Researcher: The target is a winged helix-turn-helix transcriptional regulator from Lactobacillus.

Target sequence: MSYINFFSNGELRGYLLEQGLNIQQISLLQLLQELNKYAEQHGNTAGIKISNARIKKELGFSPTSTARHLIKLEKLGYIKIVFDRTDSDNAKRIIKPTKLIKFDIESQTSGIIGYINKILDSLPDNIETFDIDDPETRNEIKKAIAHFGSDTKLINYINSNREELTDFYAFQDWLSKF

Starting minibinder: SNQEIKDQIYYIEKMFKNLDFAAYQLEKALKRIKNGDLEAIDEAEEYYEEVVSLGDEYFKAVKKFLNQ

Predicted complex (target, then binder):
């Protein structure tokens, strides 16, 4: 997967700040999602186990700061935490990132803009593309994603309607209607 | 407000679960030391520090709630 998130980091940060997260909480959430992605790639879909010591090593947080951040992330619905004590010899804190549309929306928005721009770059004589950092463009894409229900469904619509979405101005006009 | 009370109780309950888990891990590390596994000493020291710091935060949260 290409690294499109890089161009949206400032806008993603602003969005998550508006949702009530601070920079430390955003950093912790990103670490947890990266670890969960790795675990899922290796067959573990139940969530991750990570110690406070590992979080301190990776992010510099004290155990108290980690607990405060985890509680906030769970309250806002970005993760779920289970303290599993069914095995008295191997009690576990299991953290499962939930896939809330609010966190993934900035990466999805960047991906859609990049996809449209690849289409536009392939057209003879086209010289215009969308600015990935333009707030109005990003907002229109977010509304479109919400309208279709997922970024995948939005991409499928674009692919099925290429005869109408023929150039930059066609895309611009279409996006303005959401 | 009723929602503010619920939010404070939520935080207190969740902080207690973090404290309780650290205390449990300390207990397990101490049991390992008792049984001769001296590698658990470093773990016990880490969990002790977690129990102290999480305990302070928990008691502050409870005190704040009871004093309002």

Modeller: All structures and binding outcomes here are predictions, untested by experiment.

Researcher: Is the E46D/E50Q/E57G mutant predicted to bind more strongly?

Modeller: No, it appears comparable. On the binder's second helix, D46 still only grazes target A53, and Q50 keeps the hydrogen bond to target N52. G57 gives up a salt bridge to target R68, but new hydrogen bonds from binder S53 to target T64 may compensate. The parent sequence stays.

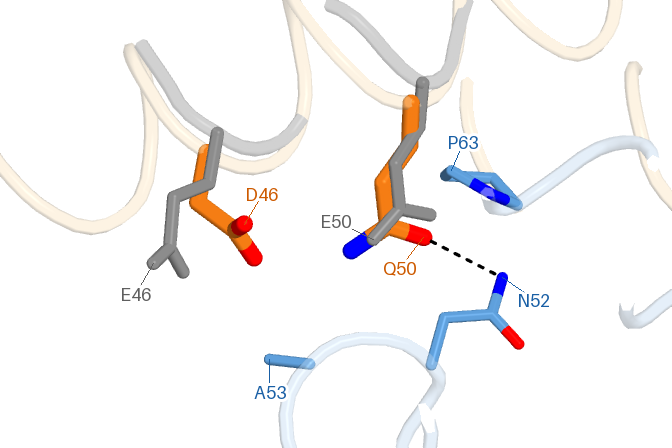
E50Q and E46D beside target N52, A53 and P63, with old side chains gray, new ones orange and target residues blue. Only one of the repeated predictions is pictured each time, with dashes for its possible hydrogen bonds; the description keeps to bonds found in a majority of the models.

Researcher: Would D7E/Y24H/E57D be expected to mature affinity?

Modeller: No, predicted affinity stays flat. Binder E7 and D57 remain acidic and preserve the salt bridges to target K75 and R68. On the first helix, the smaller H24 still meets target A91 but loses R85 and the S88 backbone. Hydrogen bonds gained elsewhere may offset that. The parent is kept.

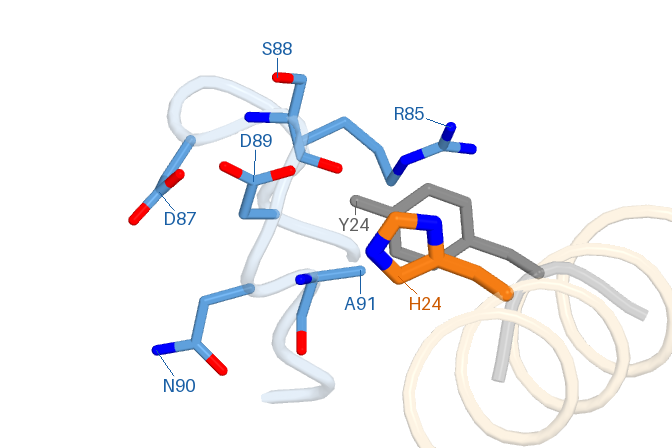
Y24H with the target stretch from R85 to A91.

Researcher: What happens to binding with K17Y/D20R?

Modeller: Predicted binding stays level, so neither substitution is adopted. Binder Y17 rests against target F83, as the lysine did. R20 replaces a salt bridge to target R85 with contact between like charges, which suggests that bridge is dispensable here.

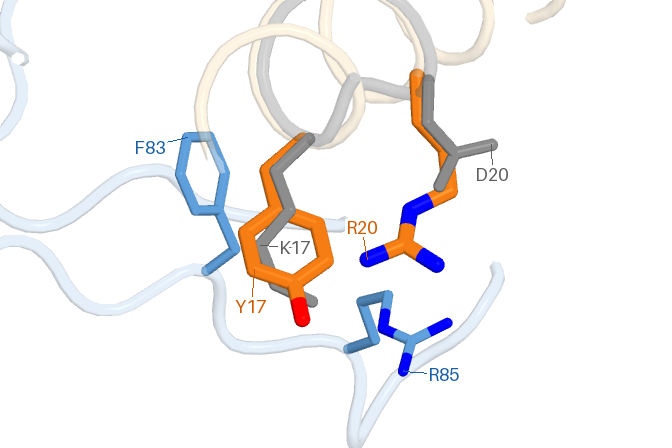
D20R and K17Y near target F83 and R85.

Researcher: Would K17F/S53F leave binding unaffected?

Modeller: No, predicted binding drops sharply, and the parent stands. Binder K17 lay against target F83, and the backbone of S53 hydrogen-bonded to target T64. The mutant has no reliable modelled placement, so contacts cannot explain the loss or assign it to either phenylalanine.

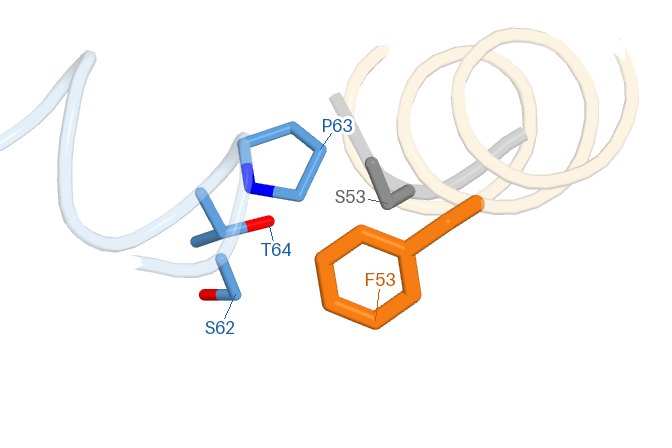
S53F beside target S62, P63 and T64.

Researcher: Would E46T/E50R bind less well than the parent sequence?

Modeller: Yes, far less well in the prediction, with no trustworthy complex, so it is dropped. Binder E46 hardly reached target A53, whereas E50 hydrogen-bonded to target N52 and lay against P63. A long, positive arginine may fit that site poorly, though it is not tested alone.

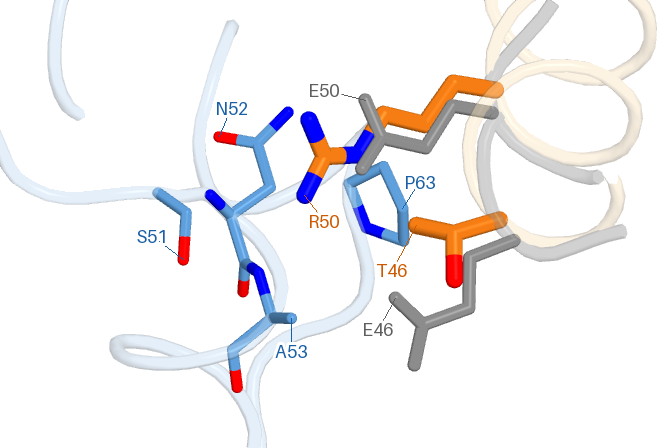
E50R and E46T, overlaid on the earlier design's pose, near target N52, A53 and P63.

Researcher: Is Y11I/N18V/L54D predicted to bind more strongly?

Modeller: No, it appears much weaker, its docking is uncertain, and the parent remains. Binder Y11 covered target R68 and I71, N18 met target A67, and L54 skimmed target P63, T64 and A67. Losing the aromatic ring, adding β-branched residues to a helix or putting a charge near nonpolar surface could each contribute.

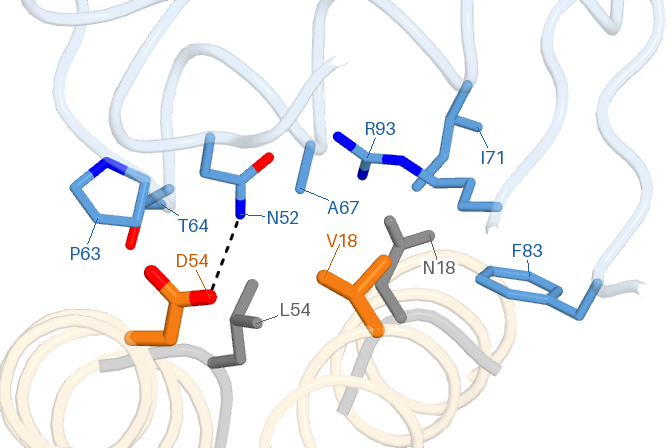
N18V and L54D among target P63, T64, A67, I71 and F83.

Researcher: Would E50M/E57R count as affinity-maturing?

Modeller: No, it severely erodes predicted affinity and leaves no credible pose, so it is set aside. Methionine is a poor substitute for binder E50's hydrogen bond to target N52, and R57 would bring positive charge toward target R68. Since E57G was tolerated, losing that salt bridge alone seems an insufficient explanation.

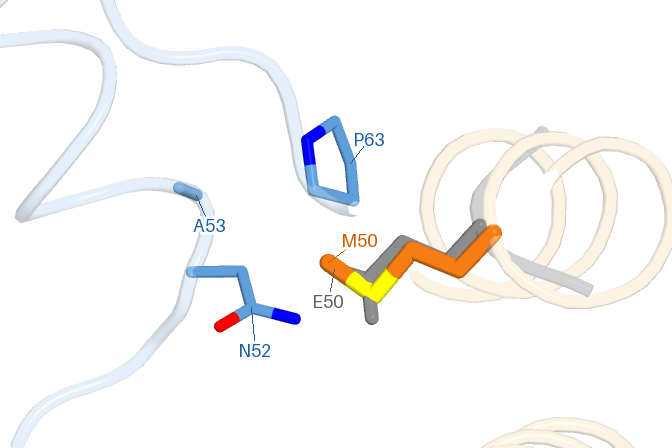
E50M, superimposed on the earlier design's pose, near target N52, A53 and P63.

Researcher: How does binding respond to K28F/E50R/L54A?

Modeller: It probably deteriorates greatly, with no dependable placement, and the parent holds. Phenylalanine cannot reproduce binder K28's hydrogen bond to the target S88 backbone or its salt bridge to D89, and alanine shortens the marginally contacting L54. E50R appears in a heavy loss again, making it a suspect, though never isolated.

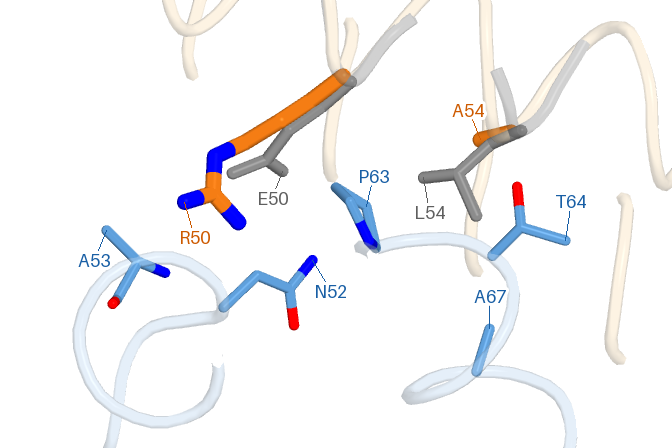
E50R and L54A, laid onto the earlier design's pose, near target N52, P63, T64 and A67.

Researcher: Is it true that D7F/Y11M/F21Y would leave binding unchanged?

Modeller: No, computed binding falls steeply and the pose is unresolved, so the parent continues. The mutant removes binder D7's charge opposite target K75 and Y11's ring over target R68 and I71. It also adds a hydroxyl to F21, which nestled among target F83, A91, K92 and R93. Any of these might be responsible.

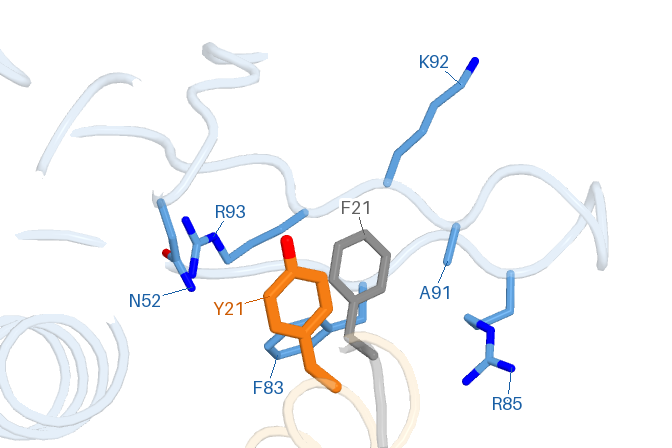
F21Y amid target F83, R85, A91, K92 and R93.

Researcher: Would Y10M/N18L/F21V bind less well than the parent?

Modeller: Yes, it is predicted to be weaker and is not kept. Binder L18 extends its reach from target A67 to I71, F83 and R93. However, M10 loses the tyrosine's hold on target I71 and K75, V21 retains only target F83, and Y11 slips off target R68. The lost aromatic coverage plausibly outweighs the leucine's gains.

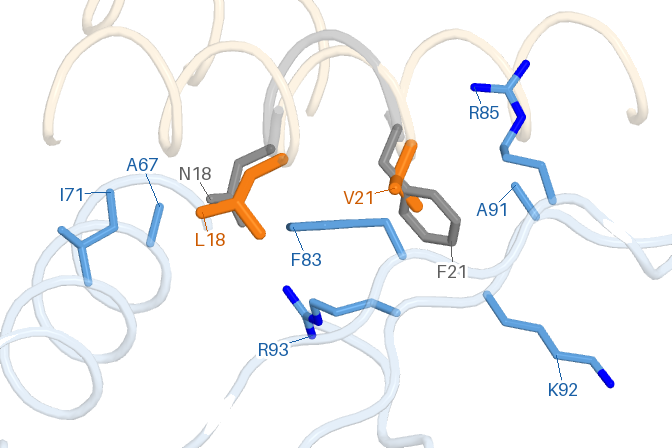
F21V and N18L with target A67, I71, F83, A91 and R93.

Researcher: Is K17E/A23M/K28Q predicted to bind more strongly?

Modeller: Yes, it appears stronger and becomes the parent sequence. Binder E17 only brushes target F83, position 23 still makes no lasting contact, and Q28 leans on target S88 without the lysine's salt bridge to D89. Binder F21 shifts from target R93 to R85, and S53 gains a hydrogen bond to target T64. These mixed changes do not clearly explain the improvement.

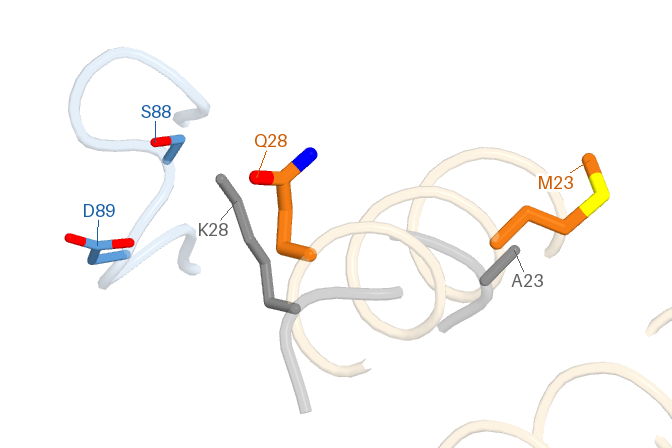
K28Q and A23M, shown with target S88 and D89.

Researcher: Would Y11D/E50A mature the new parent's affinity?

Modeller: No, predicted affinity erodes drastically, without a convincing complex, and both are discarded. Aspartate puts a small, charged group where binder Y11 covered target R68 and the hydrophobic I71. Alanine removes binder E50's means of hydrogen-bonding to target N52. Either could be costly.

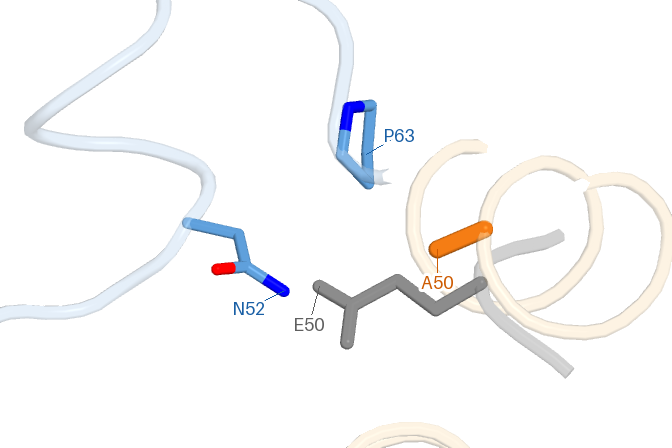
E50A next to target N52 and P63.

Researcher: What happens when the binder carries N18H/E50D?

Modeller: Binding probably improves, and this becomes the parent. Where the asparagine met only target A67, binder H18 also reaches L70, I71 and F83. The shorter D50 still hydrogen-bonds to target N52 and touches P63, while binder F21 regains target R93. The histidine ring's wider coverage is a plausible cause, though the substitutions come together.

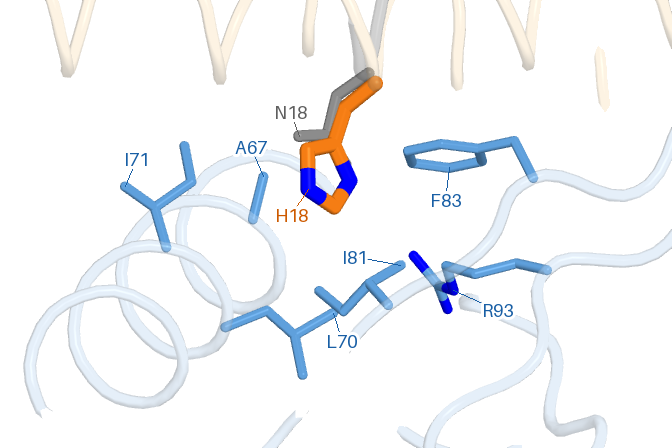
N18H against target A67, L70, I71 and F83.

Researcher: Would Y24Q/D50I/S53N leave binding unaffected?

Modeller: No, modelled binding drops a long way, so the parent is retained. Binder Q24 hydrogen-bonds to target R85 but gives up the tyrosine's spread over R85, S88 and A91. I50 loses target N52, and N53 touches target T64 without the serine's hydrogen bonds. Binder M15 also leaves target A67 and I71, suggesting the disturbance spreads across both helices.

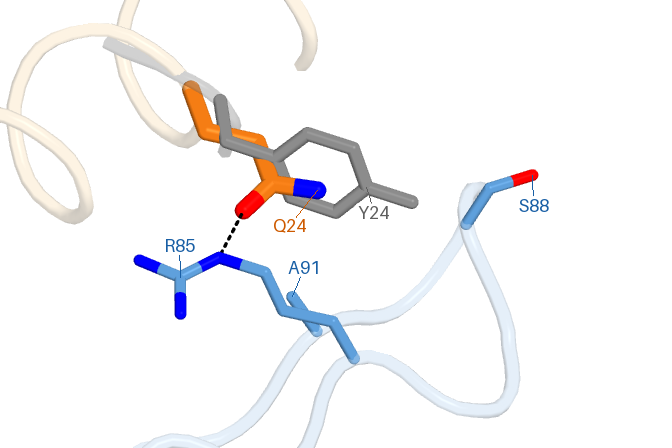
Y24Q near target R85, S88 and A91.

Researcher: Would F16Y/Q28H/S53F bind less well than the parent?

Modeller: No, it is predicted to bind better and is adopted. Binder position 16 stays out of steady contact, and H28 meets target S88 as glutamine did. F53 lies against target S62 and P63, giving up the serine's side-chain hydrogen bonding but keeping the backbone bond to T64. Binder E49 gains a salt bridge to target K56. S53F fared badly alongside K17F, so its effect apparently depends on the surrounding sequence.

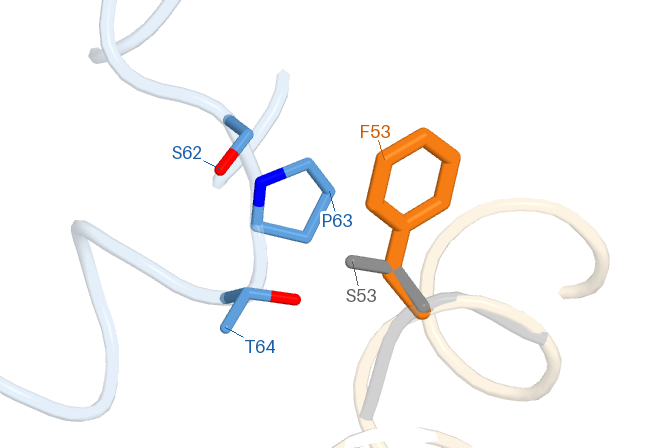
S53F with target S62, P63 and T64.

Researcher: Which design is best overall?

Modeller: That last mutant, which carries F16Y/K17E/N18H/A23M/K28H/E50D/S53F relative to the start. It is predicted to bind far better, with a confidently modelled interface.

Final sequence: SNQEIKDQIYYIEKMYEHLDFAMYQLEHALKRIKNGDLEAIDEAEEYYEDVVFLGDEYFKAVKKFLNQ

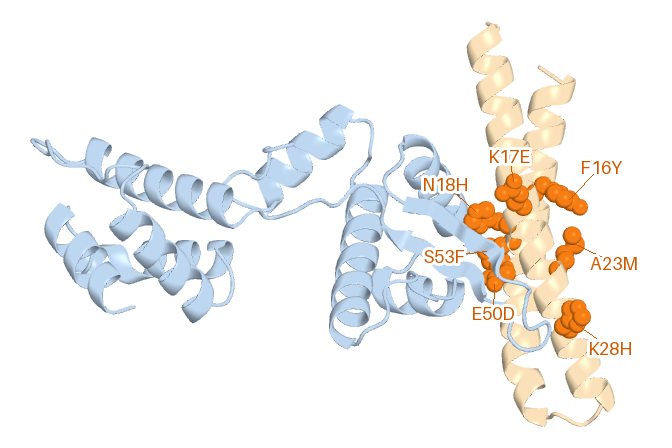
The final complex, with the target pale blue, the binder pale orange and side chains that differ from the start as orange spheres.

Researcher: What does this target want from a binder?

Modeller: The predictions favor broad ring contacts from the first helix: binder Y10 and Y11 along target R68, I71 and K75, H18 against target L70, I71 and F83, and F21 and Y24 across target F83, R85 and A91. Binder M15 adds hydrophobic cover over target A67 and I71.

On the second helix, they favor aspartate, glutamate or glutamine at binder position 50, hydrogen-bonding to target N52. Position 53 takes serine or, in a suitable background, phenylalanine, with its backbone bonded to target T64.

Binder D7, K14, D20, E49 and E57 supply complementary charges, although the salt bridges from positions 20, 28 and 57 could be lost without a net predicted penalty. The predictions argue against removing the rings at binder positions 11 and 21, and against arginine or nonpolar residues at 50. Since substitutions always came in groups, each of these preferences is an inference.